An arginine sits at the heart of this site, with a lysine one helical turn before it and leucines close by: a patch that offers positive charge and greasy surface side by side. It belongs to a four-helix bundle copper-binding protein from Haloarcula mannanilytica, and the binder is a minibinder of 87 residues. No laboratory measurement stands behind what follows: the structures are computed, and each effect is called from how a structure prediction model rates the interface.

Target sequence: MHRLSGAGCETALPIADGQPSHASYSLVGEQAVADTAMSQPLTDASHLSERERECLELCRRAVEVCEWCADECAGLDGMTECVRHCRDVTDIASLHCKLLARGSEHREAMAGLCATVCRECAEECRQHDHDHCRTCAEVLSECAEACESMVK
Starting binder sequence: GDDELDEDDSEEILRLIAAMLERAEEDPEHGERRLRIGAEVLEEMLSPEDREEFQRRLRGVDKEDQFKVAADAFRKALERRRERRRS

Structure prediction before any mutation:
């Protein structure tokens, strides 16, 4: 692979082209618009309460952020424990998402387990001074809180 | 819930835990957390019959063998459920 091109854009994203203002502005009251589009299919799933829908959304984010965090960690020394925690979260949160979407009788017990692994992973991520670890810990803390609210 | 869907969920849970414990056998340094996860699943999500079988298999097992025995116990629970569904 070559260097990043020197001009523009090696920053984050050569973005925005072809996006109507929708993607950015849809965060007007912000997250709400993205969440509305995301939750449209789940609105028809009447077996999910509002709390359960929020938990499902955060558990999906937890899976995504943990996959990203583990990939970023794989190239760094001393991050093996963080990777293993992220993999455990990915496994458990993915299954929790499936059980929530199906209305499984196991969804509350799985939420308790998911909250536990998310909190443990967030604690591990906080031991490390990387942006991806900070982001992961924040998402996982929100996910754990949502999962705990399902149990209580 | 439909009983068939609940059995599908139980199989998926068992399959996930067995896979996690098998990975812990290859990496025993982190296996204790995965054993705790498996124990919580047994207590909270599986039938009393599955829990009793798991407890029986792990009774008296040395720590260094616990991952292998636990993974085998989940695998056998999965096999038992599959055999029931074929009947």
């Amino acid at each position: 692979m070559h260097r990043l091109s020197g001009a523009g854009c090696e920053t984050a994203l050569p973005i925005a082209d072809g996006q109507p203002s929708h993607a950015s502005y849809s965060l007007v009251g912000e997250q709400a618009v993205a969440d509305t589009a995301m939750s449209q299919p789940l609105t028809d799933a009447s077996h999910l309460s509002e709390r359960e829908r929020e938990c499902l959304e955060l558990c999906r984010r937890a899976v995504e952020v943990c996959e990203w965090c583990a990939d970023e960690c794989a190239g760094l020394d001393g991050m093996t424990e963080c990777v293993r925690h992220c993999r455990d979260v990915t496994d458990i949160a993915s299954l929790h998402c499936k059980l929530l979407a199906r209305g499984s009788e196991h969804r509350e017990a799985m939420a308790g387990l998911c909250a536990t692994v998310c909190r443990e992973c967030a604690e591990e991520c906080r031991q490390h001074d990387h942006d991806h670890c900070r982001t992961c810990a924040e998402v996982l803390s929100e996910c754990a809180e949502a999962c705990e609210s399902m149990v209580k | 819930g439909d009983d068939e869907l609940d059995e599908d969920d139980s199989e998926e849970i068992l399959r996930l835990i067995a896979a996690m414990l098998e990975r812990a056998e290859e990496d025993p340094e982190h296996g204790e957390r995965r054993l705790r996860i498996g124990a919580e699943v047994l207590e909270e999500m599986l039938s009393p019959e599955d829990r009793e079988e798991f407890q029986r298999r792990l009774r008296g097992v040395d720590k260094e063998d616990q991952f292998k025995v636990a993974a085998d116990a989940f695998r056998k629970a999965l096999e038992r459920r599959r055999e029931r569904r074929r009947s």

The arginine is the target's Arg102, and the lysine is Lys98. Around them lie the target's Leu95, Leu99 and Leu113, while acidic residues such as Asp88 and Asp91 line another part of the surface. The starting binder meets this site with its first two helices and the loop between them. On helix 1, binder Asp9 and Glu12 form salt bridges with Arg102, and binder Ile13 and Leu16 pack among the target's leucines. On helix 2, binder Ile37 and Met45 cover more of the nonpolar surface. This starting design is the first parent.

Variant 1: Asp27 and Met45

The substitutions are isoleucine in place of Asp27, in the loop, and phenylalanine in place of Met45, on helix 2. Following them, this binder is predicted to bind the target less tightly than the parent. Asp27 packs against the target's Arg84 and forms a salt bridge with it; Ile27 keeps only a faint contact. Phe45 gives up Met110 on the target but holds Ala109 and adds His106. Elsewhere, binder Arg23 gains a salt bridge with Asp88 while binder Arg33 loses one with Glu81. A likely reason is that an uncharged isoleucine cannot pair with Arg84. The parent is unchanged.

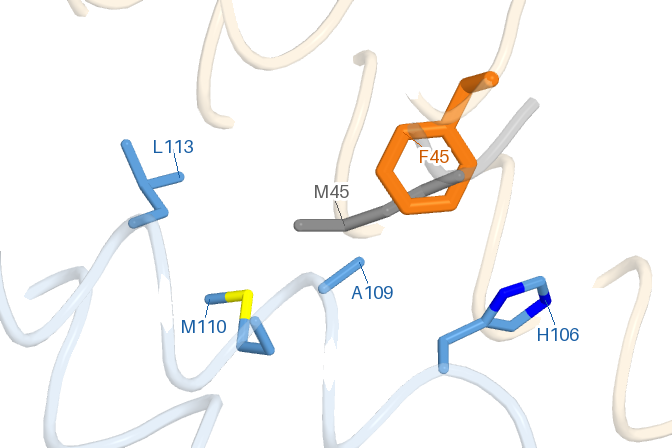
Phenylalanine in place of binder Met45, with the old side chain in gray, the new one in orange and the target's His106, Ala109, Met110 and Leu113 in blue. In every panel, a dashed line is a polar contact in that particular model; the text goes by what most predictions agree on, which may be fewer bonds.

Variant 2: Ser10, Arg15 and Met45

Three substitutions arrive together: threonine in place of Ser10 and aspartate in place of Arg15, both on helix 1, and isoleucine in place of Met45 on helix 2. With them, the complex with the target is predicted to be more stable than the parent's. Ser10 only grazes the target's His106, whereas Thr10 forms a hydrogen bond with it. Ile45 moves its packing from Ala109 and Met110 to His106. Residue 15 has no steady target contact before or after. The new contacts at His106 may help, but nothing here separates the three changes. All three are carried forward into the new parent.

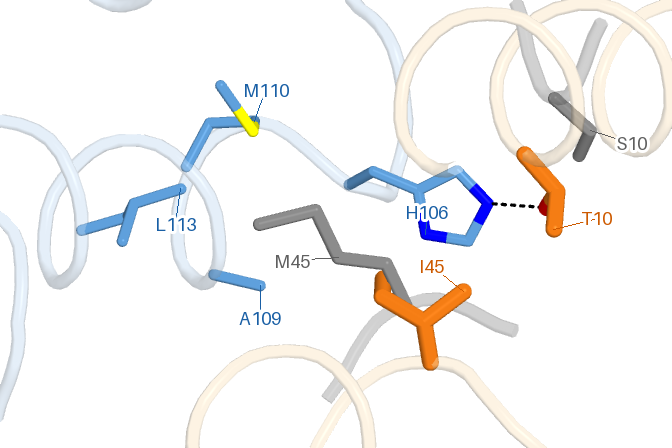
Isoleucine in place of binder Met45 and threonine in place of binder Ser10, near the target's His106, Ala109, Met110 and Leu113.

Variant 3: Arg33 and Val41

Both substitutions fall on helix 2: isoleucine in place of Arg33 and threonine in place of Val41. Introduced into the binder, they give a predicted affinity that is conserved, about the same as the parent's. Arg33 packs on the target's His85 and forms salt bridges with Asp88 and Glu120; Ile33 merely packs on Glu120. Val41 packs on Leu113, which Thr41 hardly reaches, and binder Ile45 loses its packing on His106. So many losses might suggest a weaker complex, and the contacts do not explain why the prediction holds steady. The parent stays as it is.

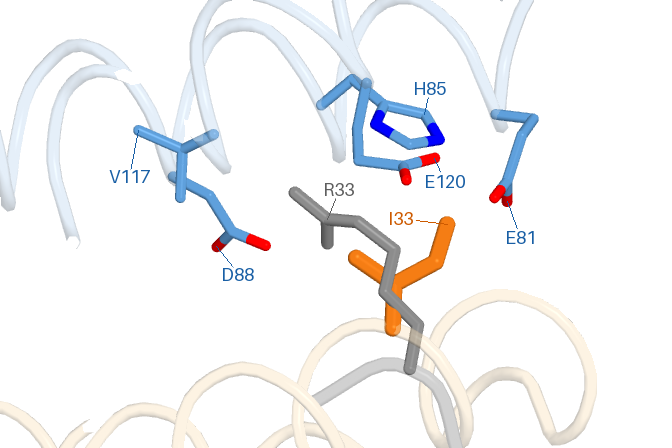
Isoleucine in place of binder Arg33, with the target's Glu81, His85, Asp88, Val117 and Glu120.

Variant 4: His30 and Ile37

Helix 2 changes twice, with glutamine in place of His30 and histidine in place of Ile37. Following these substitutions, this binder is predicted to bind the target less tightly. His30 packs on the target's Arg84 and His85 and hydrogen-bonds to Glu81 and Asp88; Gln30 keeps one hydrogen bond, to His85. Ile37 packs on Leu113 and Val117, while His37 packs on and hydrogen-bonds to Thr116. The binder also shifts on the target, and binder Asp27 loses its salt bridge with Arg84. One plausible cause is that histidine is too polar to replace isoleucine against Leu113 and Val117. The parent is kept.

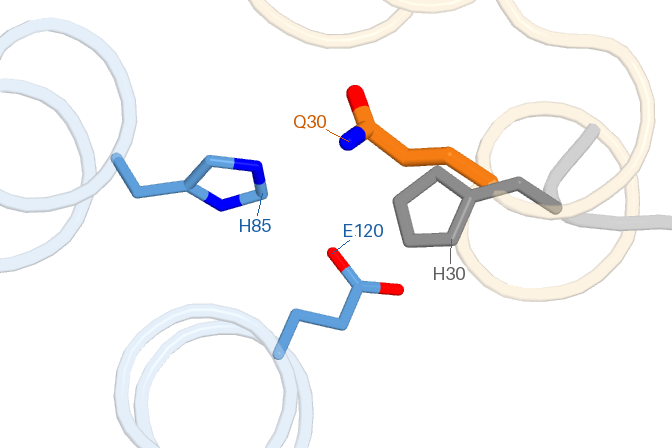
Glutamine in place of binder His30, near the target's His85 and Glu120, with the old binder laid onto the new pose.

Variant 5: Asp9 and His30

Serine in place of Asp9, on helix 1, comes with lysine in place of His30, on helix 2. The complex with the target is predicted to be less stable. Asp9 packs on the target's Leu99, forms a salt bridge with Arg102 and hydrogen-bonds to Ser104. Ser9 retains a single hydrogen bond, to Arg102. Lys30 loses every contact of His30 except a faint one with Arg84, and binder Met20 no longer packs on Asp88. Charge probably matters at both positions: serine has none to offer Arg102, and lysine brings a positive one towards Arg84. The parent does not change.

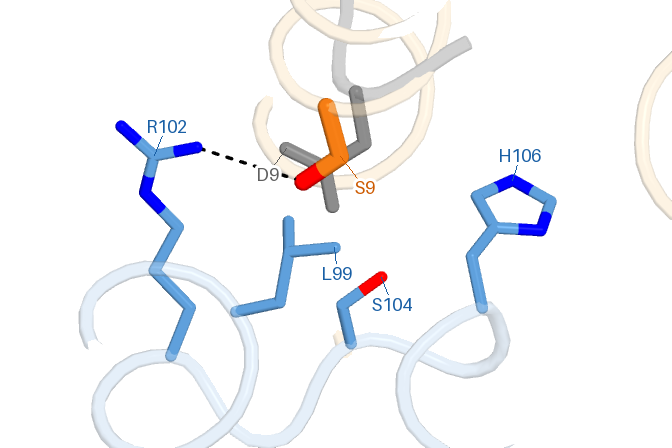
Serine in place of binder Asp9, with the target's Leu99, Arg102, Ser104 and His106.

Variant 6: Asp6 and Glu32

The substitutions are serine in place of Asp6, near the start of helix 1, and glycine in place of Glu32, on helix 2. Introduced into the binder, they give a predicted affinity that is compromised. Asp6 packs on the target's Glu105 despite the like charge, and Ser6 hydrogen-bonds to Glu105 instead, which looks like a local gain. Residue 32 has no steady target contact in either design. Binder His30, however, loses its packing on Arg84 and its hydrogen bond to Asp88. The contacts do not show which substitution causes that loss. The parent remains in place.

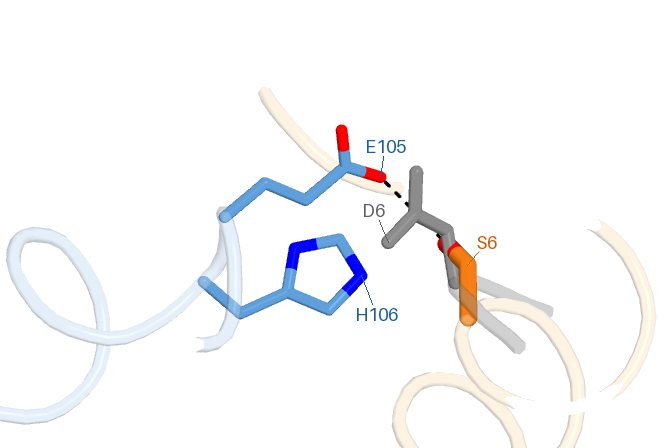
Serine in place of binder Asp6, with the target's Glu105 and His106.

Variant 7: Asp6, Thr10 and Leu16

Helix 1 takes three substitutions: tryptophan in place of Asp6, histidine in place of Thr10 and glutamine in place of Leu16. Following them, this binder is predicted to bind the target less tightly. Trp6 has no steady contact, so the packing on the target's Glu105 is gone. His10 keeps the hydrogen bond to His106 and adds packing. Leu16 packs on Asp91, Ile92 and Leu95, but Gln16 reaches only Leu95. Binder His30 again loses Arg84 and Asp88, while binder Arg34 gains packing on Asp88. Polar glutamine is probably a poor match for Ile92 and Leu95, though three changes are mixed here. The parent is retained.

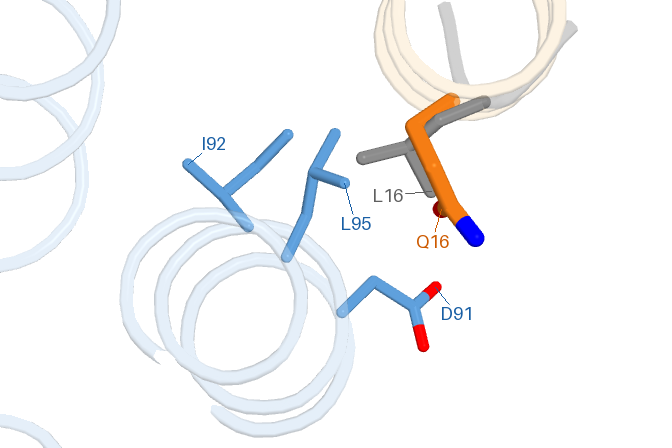
Glutamine in place of binder Leu16, beside the target's Asp91, Ile92 and Leu95.

Variant 8: Glu12 and Met20

Two more helix 1 positions change, with glycine in place of Glu12 and arginine in place of Met20. The complex with the target is predicted to be less stable. Glu12 packs on the target's Leu95 and forms salt bridges with Lys98 and Arg102; Gly12 touches nothing steadily. Met20 packs on Asp88 and Ile92, whereas Arg20 forms salt bridges with Asp88 and Glu120 and packs on Val117. The binder settles in a different pose, so the contacts are not a like-for-like comparison. Losing the negative charge opposite Lys98 and Arg102 is a likely part of the cost. The parent is unaltered.

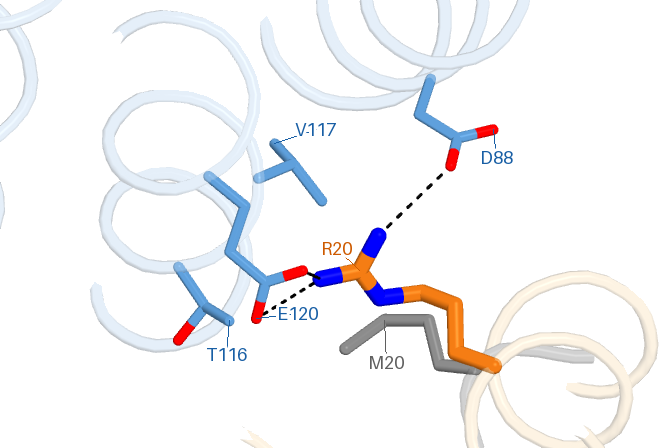
Arginine in place of binder Met20, near the target's Asp88, Thr116, Val117 and Glu120, with the old binder laid onto the new pose.

Variant 9: Glu12 and Ile17

Helix 1 now receives valine in place of Glu12 and tyrosine in place of Ile17. Introduced into the binder, these substitutions give a predicted affinity that is badly compromised. The model no longer places the binder with confidence, so contacts for Val12 and Tyr17 cannot be read. What is at stake is clear from the parent: Glu12 holds the target's Leu95, Lys98 and Arg102, while Ile17 only grazes Leu113. Valine's lack of charge opposite Lys98 and Arg102 may well contribute, but tyrosine's share is unknown. The parent stands.

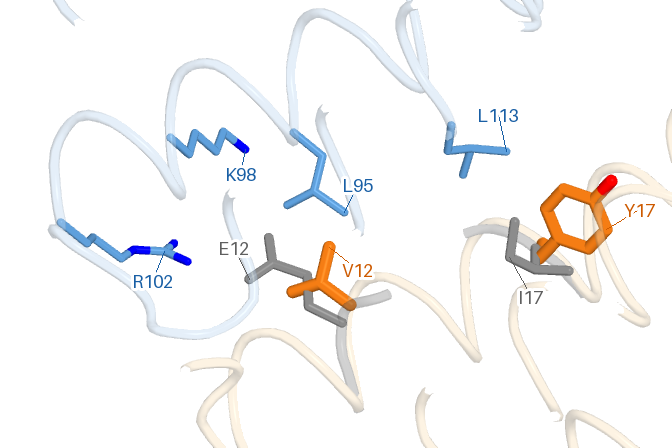
Valine in place of binder Glu12 and tyrosine in place of binder Ile17, laid onto the earlier design's pose, with the target's Leu95, Lys98, Arg102 and Leu113.

Variant 10: Asp9, Leu16 and Ile17

Three helix 1 residues change: glutamate in place of Asp9, valine in place of Leu16 and phenylalanine in place of Ile17. Following these substitutions, this binder is predicted to bind the target more tightly. Glu9 preserves all of Asp9's contacts, with Leu99, Arg102 and Ser104 on the target, and Val16 still packs on Asp91, Ile92 and Leu95. Phe17 turns a faint touch on Leu113 into real packing. Binder Arg34 gains a salt bridge with Glu120, although Thr10 loses its hydrogen bond to His106. The larger, nonpolar phenylalanine plausibly suits Leu113, but the three effects are not isolated. All three substitutions join the parent.

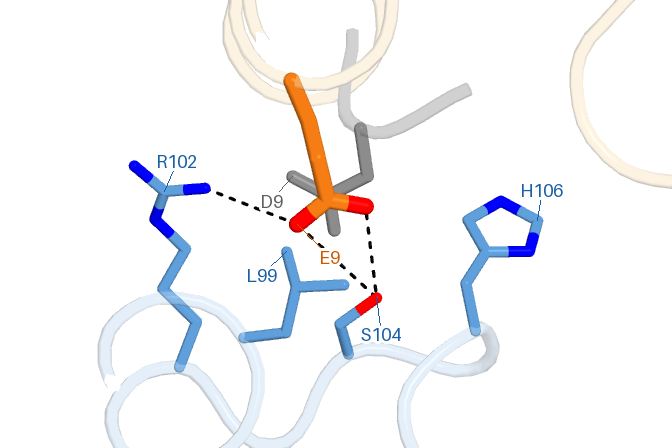
Glutamate in place of binder Asp9, with the target's Leu99, Arg102, Ser104 and His106.

Variant 11: Glu12 and Glu40

Tryptophan in place of Glu12, on helix 1, is paired with tyrosine in place of Glu40, on helix 2. The complex with the target is predicted to be far less stable. Once more the model cannot settle the binder on the site, and the new side chains have no contacts that can be trusted. In the parent, Glu12 forms salt bridges with the target's Lys98 and Arg102, and Glu40 packs on Ala109. Two negative charges are replaced by aromatic rings, and the one facing Lys98 and Arg102 is probably missed. The parent is not changed.

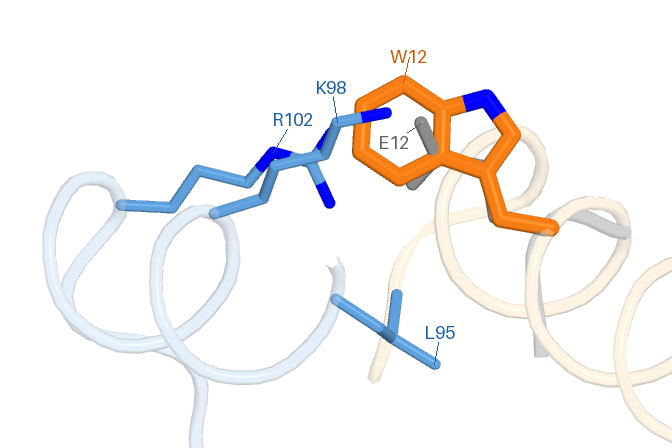
Tryptophan in place of binder Glu12, laid onto the earlier design's pose, with the target's Leu95, Lys98 and Arg102.

Variant 12: Met20 and Ala24

On helix 1, arginine in place of Met20 is joined by glycine in place of Ala24. Introduced into the binder, they give a predicted affinity that is heavily compromised. Met20 packs on the target's Asp88 and Ile92; Arg20 forms salt bridges with Asp88 and Asp91 but leaves Ile92. Ala24's faint touch on Arg84 disappears with Gly24. The pose shifts, and binder Val16 loses Asp91 and Ile92, even as Ile13 gains Leu99 and His106. It seems that new charge pairs do not repay the nonpolar contact lost at Ile92. The parent holds.

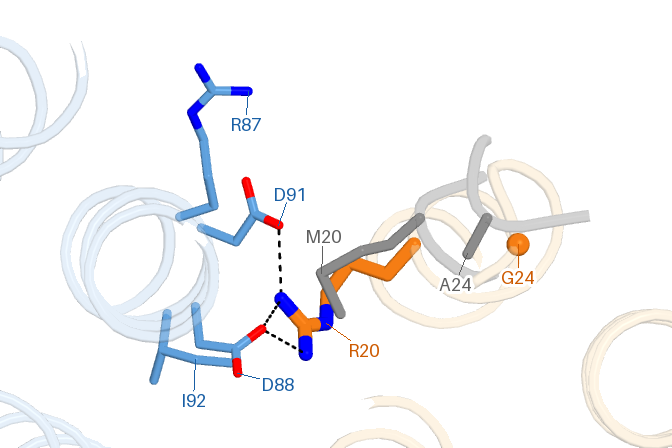
Arginine in place of binder Met20 and glycine in place of binder Ala24, near the target's Arg87, Asp88, Asp91 and Ile92, with the old binder laid onto the new pose.

Variant 13: Asp8 and Gly38

The substitutions are arginine in place of Asp8, on helix 1, and phenylalanine in place of Gly38, on helix 2. Following them, this binder is predicted to bind the target more tightly. Residue 8 makes no steady target contact before or after. Gly38 scarcely meets the target's Leu113, while Phe38 packs on it. Binder Ile13 gains Met110, and Val16 loses Ile92. Extra nonpolar surface against Leu113 is the likeliest reason, though a contribution from Arg8 cannot be excluded. Both substitutions pass into the new parent.

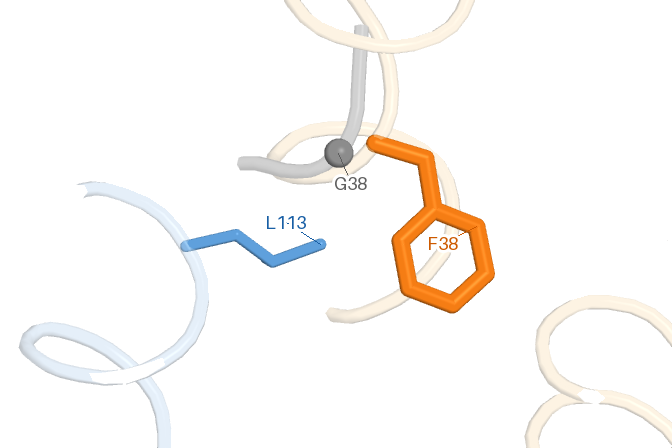
Phenylalanine in place of binder Gly38, against the target's Leu113.

Variant 14: Glu11 and Glu44

Alanine in place of Glu11, on helix 1, accompanies leucine in place of Glu44, on helix 2. The complex with the target is predicted to be far less stable. Glu11 has no steady target contact, and neither does Ala11. Glu44 hydrogen-bonds to the target's His106, while Leu44 only skims His106 and Ala109. Binder Arg33 also loses its packing on Glu120. Leucine cannot form the side-chain hydrogen bond that His106 accepts from this position's glutamate as a partner, yet that single loss hardly accounts for so large a drop. The parent is preserved.

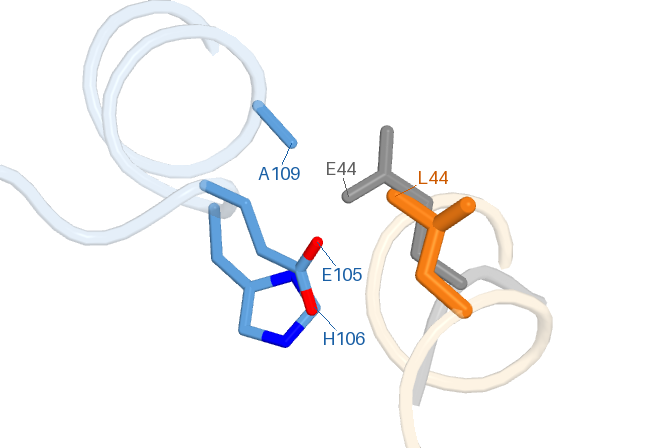
Leucine in place of binder Glu44, with the target's Glu105, His106 and Ala109.

Variant 15: Arg57 and Ala73

These substitutions lie away from the interface: leucine in place of Arg57, on helix 3, and glutamate in place of Ala73, on helix 4. Introduced into the binder, they give a predicted affinity that is severely compromised. Neither position has a steady target contact before or after. The visible losses are on helix 2, where binder Arg33 leaves Glu120, Arg34 drops a hydrogen bond to His85 and Val41 no longer packs on Ala109. The contacts do not explain how such distant changes do this, or which one matters. The parent is as before.

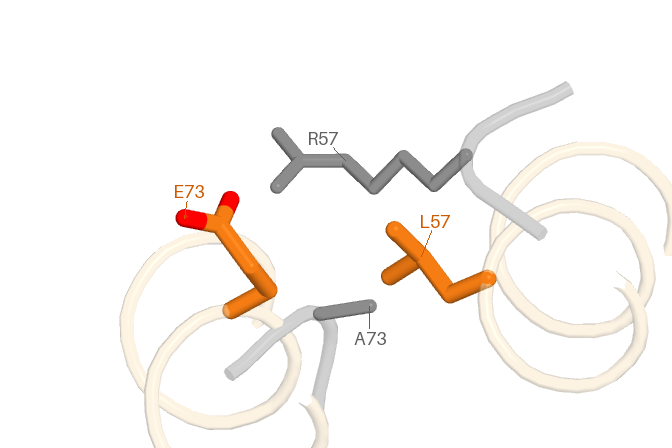
Leucine in place of binder Arg57 and glutamate in place of binder Ala73, with no target residue close enough to be drawn.

Variant 16: Glu26 and Asp27

Two neighbors in the loop change, with aspartate in place of Glu26 and alanine in place of Asp27. Following these substitutions, this binder is predicted to bind the target more tightly. Glu26 has no steady contact, but Asp26 forms a salt bridge with the target's Arg84. Asp27 forms that salt bridge in the parent while sitting close to Glu81, a like charge; Ala27 packs on Arg84 instead. Binder Arg23 loses its own packing on Arg84. The pair plausibly keeps a negative charge for Arg84 while removing one near Glu81. Both substitutions are carried forward.

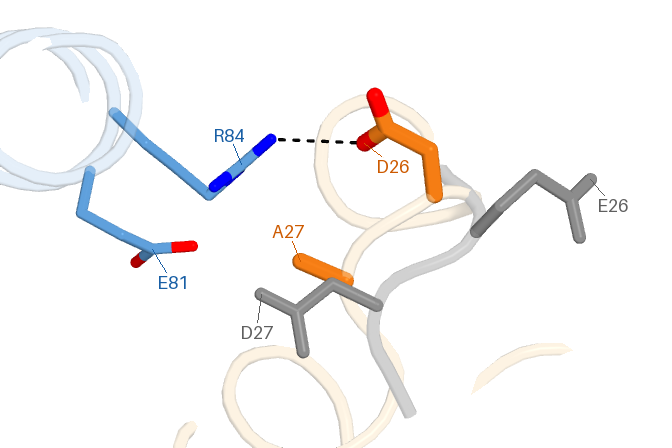
Alanine in place of binder Asp27 and aspartate in place of binder Glu26, with the target's Glu81 and Arg84.

Variant 17: His30 and Val41

Helix 2 receives tryptophan in place of His30 and isoleucine in place of Val41. The complex with the target is predicted to be less stable. Trp30 keeps the packing on the target's Arg84 and His85 and the hydrogen bond to Asp88, and even adds packing on Asp88. Ile41 still packs on Ala109 and Met110 but loses Leu113, and binder Ala27 loses Arg84. Tryptophan's bulk may disturb the neighboring loop, though the contacts alone do not settle the matter. The parent is unchanged.

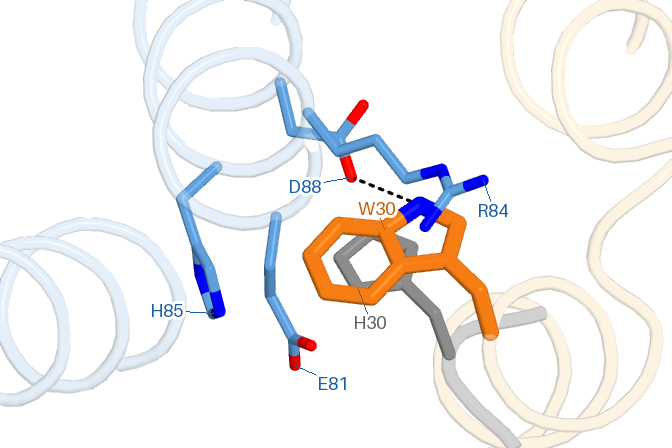
Tryptophan in place of binder His30, with the target's Glu81, Arg84, His85 and Asp88.

The final design

The best design overall is the parent left by the variant at Glu26 and Asp27. It carries Arg8, Glu9, Thr10, Asp15, Val16, Phe17, Asp26, Ala27, Phe38 and Ile45, and its complex is predicted to be far better than the starting one.

Final binder sequence: GDDELDERETEEILDVFAAMLERAEDAPEHGERRLRIFAEVLEEILSPEDREEFQRRLRGVDKEDQFKVAADAFRKALERRRERRRS

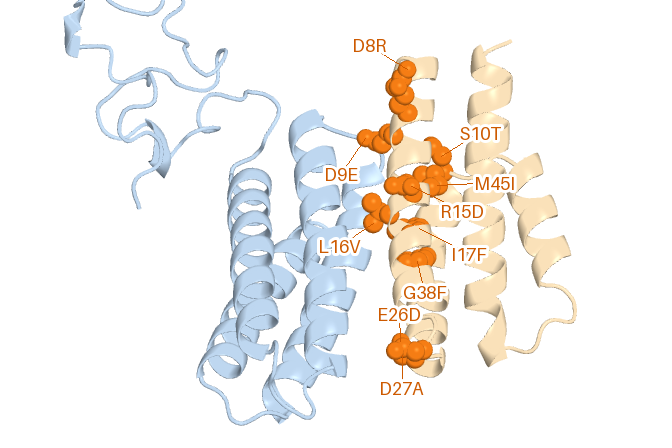
The whole final complex, with the target in pale blue, the binder in pale orange and the side chains that differ from the start shown as orange spheres.

What this target wants from a binder

For the target's Lys98 and Arg102, the predictions favor acidic side chains on helix 1. Glutamate at binder position 12 is the most consistent case: glycine, valine and tryptophan all appear in weaker variants, though always with a partner. At position 9, aspartate and glutamate both serve, while serine appears only in a weaker variant.

Around Ile92, Leu95 and Leu113, the predictions favor nonpolar side chains: valine or leucine at 16, phenylalanine at 17, methionine at 20, isoleucine at 37 and phenylalanine at 38. Glutamine at 16, arginine at 20 and histidine at 37 all occur in weaker variants. Size alone is no guide, since tyrosine at 17 appears in a failed prediction and phenylalanine at 45 in a weaker one, where isoleucine is accepted.

Arg84 is best served by an acid in the loop, with aspartate at 26 and alanine at 27 working as a pair. Histidine at 30 is worth keeping, as glutamine, lysine and tryptophan each accompany a decline, and so is glutamate at 44, near His106. Position 33 seems more tolerant.

Finally, the predictions advise caution with residues that never touch the target: the joint change at 57 and 73 is among the costliest, for reasons the contacts do not reveal.